# Shaping a minibinder against the arsenical resistance operon repressor

The target is the arsenical resistance operon repressor of *Bacillus subtilis*.

Target sequence: MDETKSELLRKYEQKFKALADQKRLEIMYELCQRGKTCVCDLTEIFEVTQSKLSYHLKILLDANLITKETKGTWSYYDLNDEEVNGLLSEELCCIFRKKGEGDCC

Starting binder: SEAEEFLEELVEDAKDKTQAFMYFLAFYAYLKRKRKRGEISSKEFRRLARRFREAVAKKAKEEGSKELEEAAGMIRIFMAIVQ

Modelled complex:
């Protein structure tokens, strides 16, 4: 793997690891459908403890795939549409094609 | 076709769920670029993306791979998110 590909993979590593989990994708899907959603509704929807849910939310938040807004004592989460769709970039296309194939970069 | 050859190469090379999912993201980005350039229609885009998921699921069944089975499920969910 050349140095340029290695740098691109490091840039996306946190996001790929955050995405490669079925529970976290289910959380993102629910946010996609509902829009901004409070943590209380999420714990009810997924029927999990708040600590287990918070673990997944922190991973998604740290990867910038969701956003958090706090109002009083309540936390609201929403999908970060710009970042999620931005993952599907021309840079990503180029990581997995050989140079000179003609359709990336 | 070039798109189908790329799809087949990626799925053949996929060994675990993380790799299969990353290859799907790369293939989806490739399809978005081709559609933006007018090289494939939206209908062809959706067909090829669905075919990738189906190929991963088929390989999972043939190899008895739980990892690839999970990858096919994750691909389905992600496609519903980004449409």
């Amino acid at each position: 793997m050349d140095e340029t590909k290695s740098e691109l993979l490091r840039k996306y590593e946190q996001k790929f690891k955050a995405l490669a989990d079925q529970k976290r994708l289910e959380i993102m899907y629910e946010l996609c459908q509902r829009g901004k959603t409070c943590v209380c509704d999420l714990t009810e929807i997924f029927e999990v403890t708040q600590s287990k849910l918070s673990y997944h939310l922190k991973i998604l938040l740290d990867a910038n795939l969701i956003t958090k807004e706090t109002k009083g004592t309540w936390s609201y989460y929403d999908l970060n549409d710009e970042e999620v769709n931005g993952l599907l970039s021309e840079e990503l296309c180029c990581i997995f094609r050989k140079k000179g194939e003609g359709d990336c970069c | 076709s070039e798109a189908e050859e790329f799809l087949e190469e990626l799925v053949e090379d996929a060994k675990d769920k993380t790799q299969a999912f990353m290859y799907f993201l790369a293939f989806y980005a490739y399809l978005k670029r081709k559609r933006k350039r007018g090289e494939i229609s939206s209908k062809e885009f959706r067909r090829l993306a669905r075919r990738f998921r189906e190929a991963v699921a088929k390989k999972a069944k043939e190899e008895g791979s739980k990892e690839l089975e999970e990858a096919a499920g994750m691909i389905r969910i992600f496609m519903a998110i980004v449409q």

All structures and effects on binding described here are computed predictions, not measurements.

## Helices 2 and 4 against the nonpolar surface

The first design makes the substitution A29L in binder helix 2, and the predicted effect is strongly negative relative to the starting baseline. Binder Ala29 rests against target Leu88 and Cys93, whereas the leucine version has no reliably modelled binding position. The site probably lacks room for a large, branched side chain.

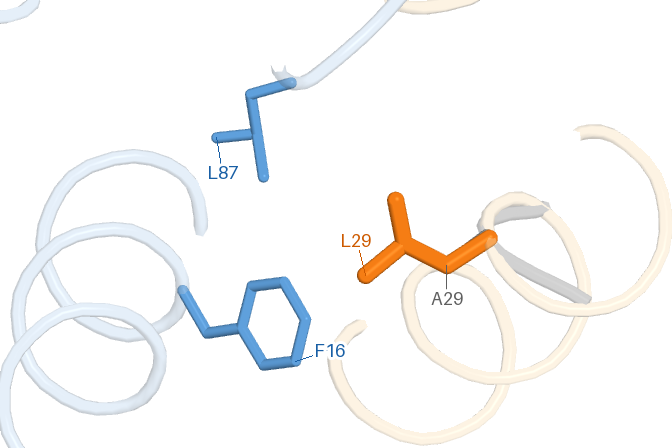
A29L near target Phe16 and Leu87, with the old binder overlaid on the new pose (old side chain gray, new orange, target residues blue). Dashes in these pictures mark polar contacts in a single prediction; the text goes by what most predictions agree on, which may be fewer bonds.

I81V, in helix 4, has a negative predicted effect. Both side chains meet target Met28 and Tyr29, but valine is one carbon smaller and may fill the space less well. Ile81 stays.

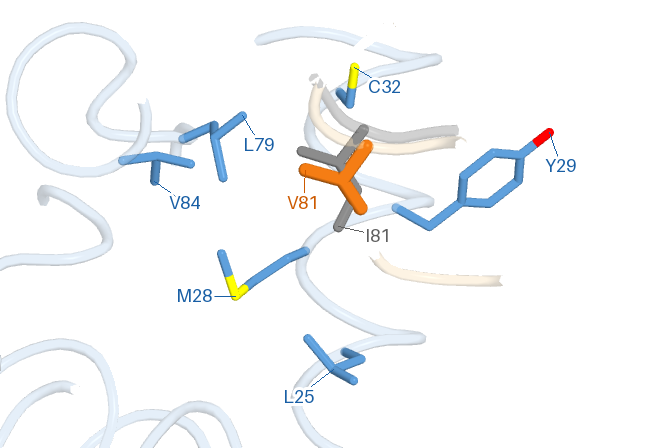
I81V among target Leu25, Met28, Tyr29, Cys32, Leu79 and Val84.

For F21V+A26V, both in helix 2, the predicted effect is negative, so the baseline stands. Binder Phe21 lies against target Leu19 and Leu25, while Val21 only grazes Leu19. Binder Val26 keeps alanine's contact with target Phe96 and adds Leu92, but several neighboring contacts disappear. Either substitution could be responsible.

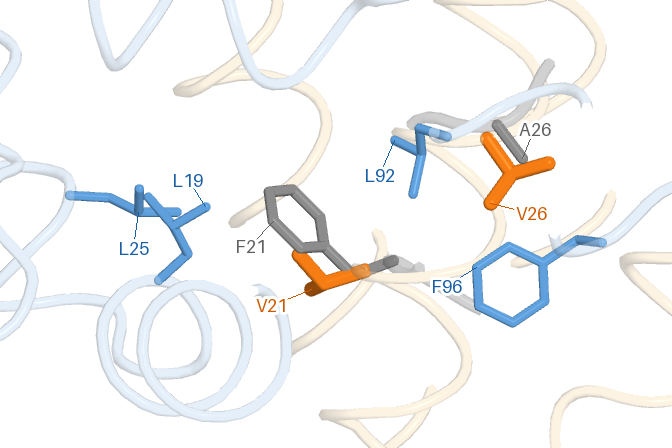
F21V+A26V with target Leu19, Leu25, Leu92 and Phe96.

F21W gives a strongly negative predicted effect and is dropped. The complex can no longer be modelled with confidence, perhaps because tryptophan's double ring is too bulky for the space beside target Leu19 and Leu25.

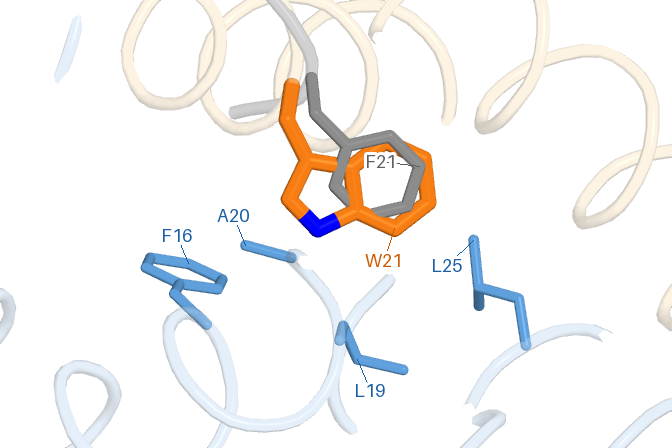
F21W near target Phe16, Leu19, Ala20 and Leu25.

## Helix 1 and the edges of the interface

The next design combines F6Y+K32R+K34L, and its predicted effect is positive. In helix 1, binder Tyr6 keeps phenylalanine's contact with target Arg97, reaches Cys93 and hydrogen-bonds to that residue's backbone. In helix 2, Arg32 lies against target Leu88 as lysine does and adds a hydrogen bond to the backbone of target Asn85. Leu34 gives up lysine's marginal contact with target Asp103. The new hydrogen bonds plausibly help, though no substitution is tested alone. All three enter the baseline.

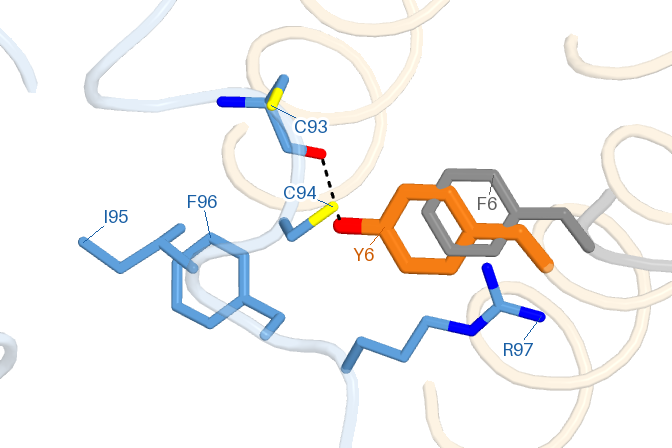
F6Y beside the target stretch from Cys93 to Arg97.

With A60G, in helix 3, the predicted effect is neutral. Neither residue makes a lasting contact with the target, which may explain the indifference. The baseline keeps Ala60.

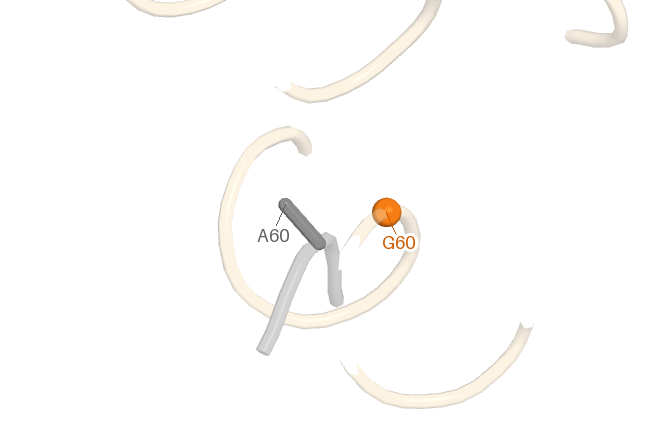
A60G, with no target residue close enough to draw.

R33L+M74I is also predicted to be neutral and is not carried forward. Binder Leu33 still touches target Glu90 and Cys105, but lacks arginine's hydrogen bonds to the backbone of Cys104 and Cys105. In helix 4, Ile74 covers the same target residues as methionine: Ala20, Asp21, Gln22 and Leu25. Those hydrogen bonds appear dispensable, at least in this pairing.

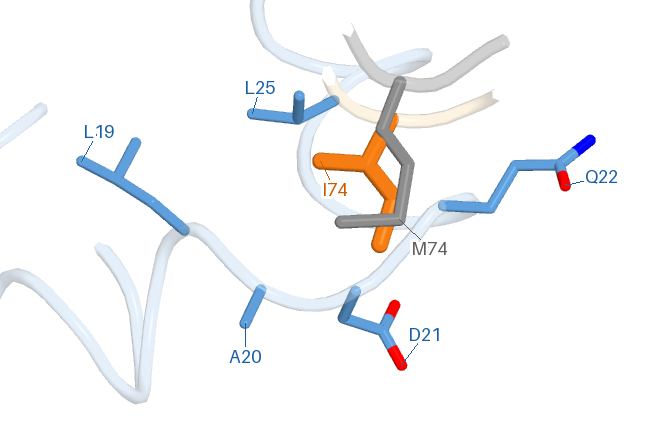
M74I with target Leu19, Ala20, Asp21, Gln22 and Leu25.

The predicted effect of Y6Q is strongly negative. Binder Tyr6 engages target Cys93 and Arg97, while glutamine holds no stable contact, and helix 2 loses some packing too. Since glutamine can also form hydrogen bonds, the aromatic ring shared by tyrosine and phenylalanine is probably what it lacks. Tyr6 remains.

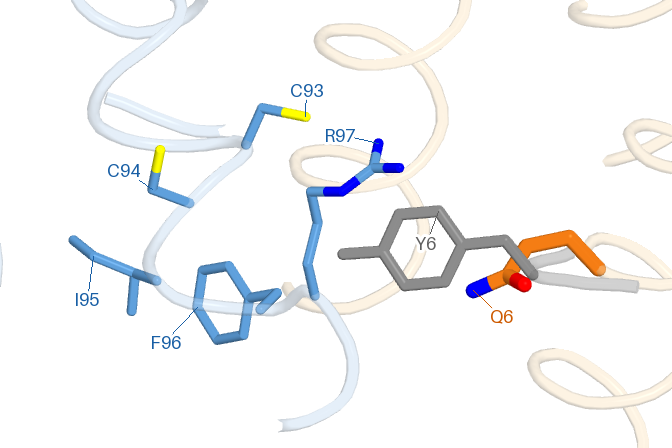
Y6Q beside target Cys93, Cys94, Ile95, Phe96 and Arg97.

## Along the face of helix 2

T18V leaves predicted binding about the same, and Thr18 stays. These similarly shaped side chains both sit against target Ala20, suggesting that threonine's hydroxyl matters little here.

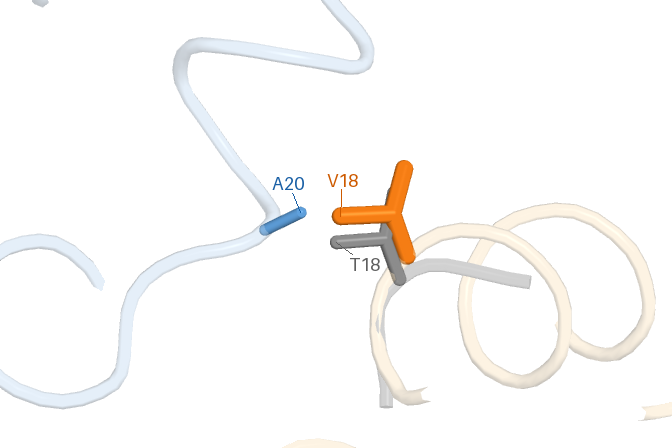
T18V next to target Ala20.

For L25I, the predicted effect is slightly positive. Binder residue 25 contacts target Phe16 before and after, so the contacts do not explain the gain. Moving the branch nearer the backbone may subtly improve the fit. Ile25 joins the baseline.

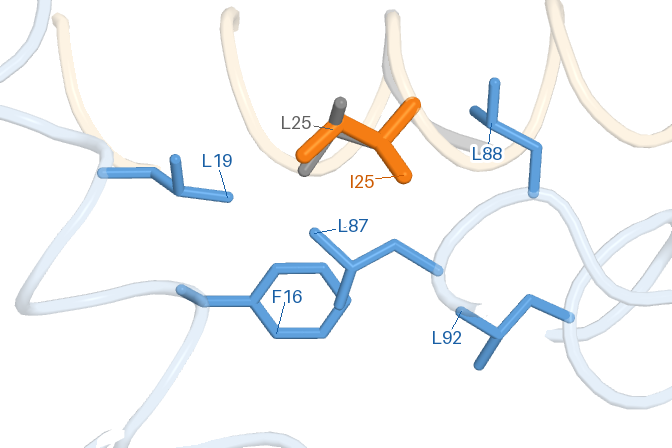
L25I among target Phe16, Leu19, Leu87, Leu88 and Leu92.

E2A+F21M has a positive predicted effect, and both substitutions are kept. In helix 1, the salt bridge from binder Glu2 to target Arg97 gives way to a hydrogen bond from the Ala2 backbone. Binder Met21 only brushes target Leu19 and Leu25, where phenylalanine packs against both. Meanwhile, binder Tyr6 gains contact with target Phe96. The binder may settle differently, but neither substitution can be credited alone.

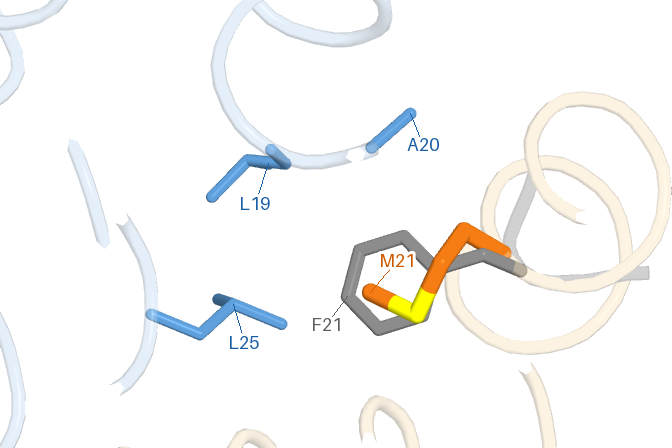
F21M near target Leu19, Ala20 and Leu25.

K15R+A26I+E39K comes out neutral in the prediction and is not adopted. Loop position 15 makes no persistent target contact with either residue, while Lys39, in another loop, newly reaches target Asp103. Binder Ile26 extends alanine's contact with target Phe96 to Leu92, Cys93 and Ile95, but binder Met22 loses Phe96. Touching more of the target does not necessarily improve predicted binding.

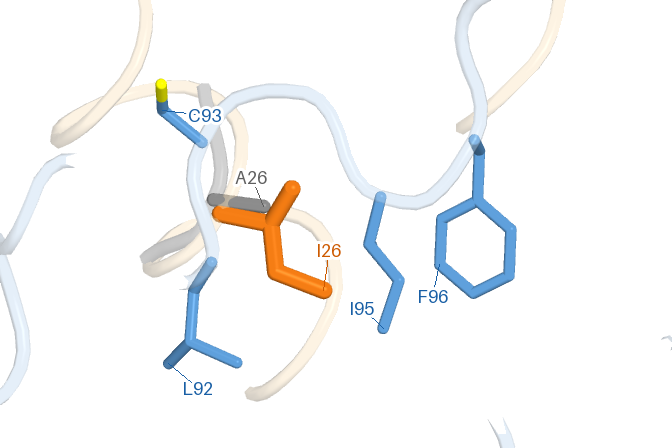
A26I with target Leu92, Cys93, Ile95 and Phe96.

With Y30R, the predicted effect is negative. Binder Tyr30 lies against target Cys93 and Cys94, whereas arginine forms a salt bridge with target Glu101. Binder Tyr6 also loses its hydrogen bond to target Cys93 and its packing against Phe96 and Arg97. The charge pair apparently cannot make up for these aromatic contacts, and Tyr30 stays.

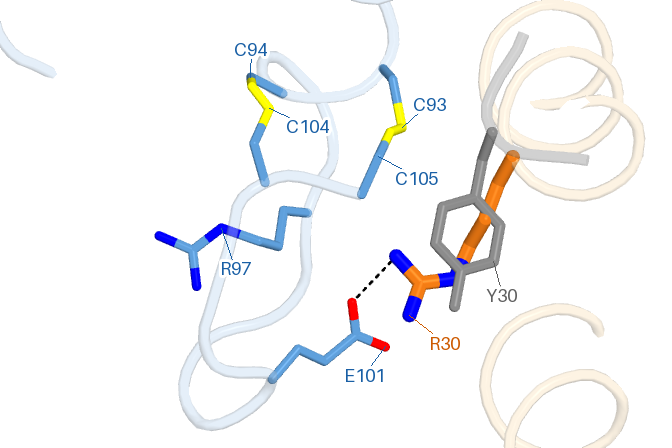
Y30R near target Cys93, Cys94, Arg97 and Glu101.

I25V+A29S has a neutral predicted effect, leaving the baseline unchanged. Binder Val25 retains isoleucine's contacts with target Phe16 and Leu87, and Ser29 retains alanine's with target Leu88 and Cys93. Tolerance of serine but not leucine fits a size limit at position 29.

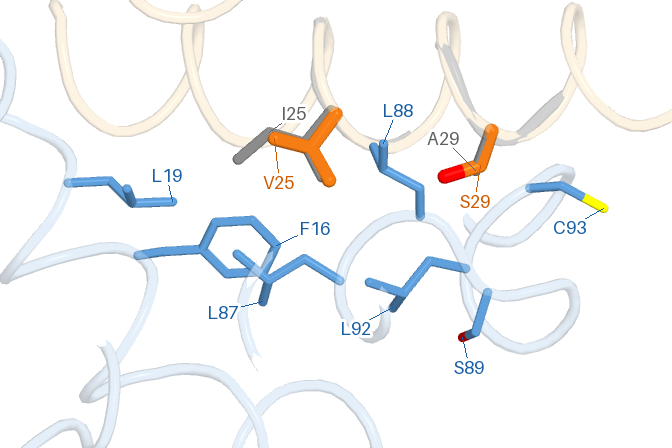
I25V+A29S with target residues including Phe16, Leu87, Leu88 and Cys93.

## The interface as a whole

The best design carries E2A+F6Y+F21M+L25I+K32R+K34L, and its predicted effect relative to the start is strongly positive.

Its sequence: SAAEEYLEELVEDAKDKTQAMMYFIAFYAYLRRLRKRGEISSKEFRRLARRFREAVAKKAKEEGSKELEEAAGMIRIFMAIVQ

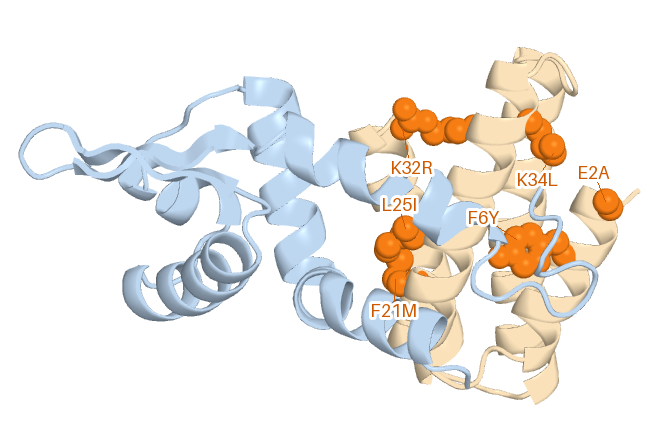
The final complex, with the target pale blue, the binder pale orange and side chains that differ from the start as orange spheres.

The predictions favor a largely nonpolar face, bordered by hydrogen bonds to the target's backbone. On binder helix 2, Met22, Ile25, Ala26 and Ala29 together cover target Phe16, Leu87, Leu88, Cys93 and Phe96. On helix 4, Met74, Ile77 and Ile81 cover the patch around target Leu25, Met28 and Tyr29.

On the binder, the favored side chains are aromatic at positions 6 and 30, small at 29, isoleucine rather than valine at 81, and branched and aliphatic at 25, where isoleucine slightly outdoes leucine. Methionine suits position 21, at least alongside Ala2. Positions 18, 33, 60 and 74 tolerate the substitutions tried. The predictions argue against leucine's bulk at 29, tryptophan at 21, and trading either tyrosine at 6 or 30 for a flexible polar side chain.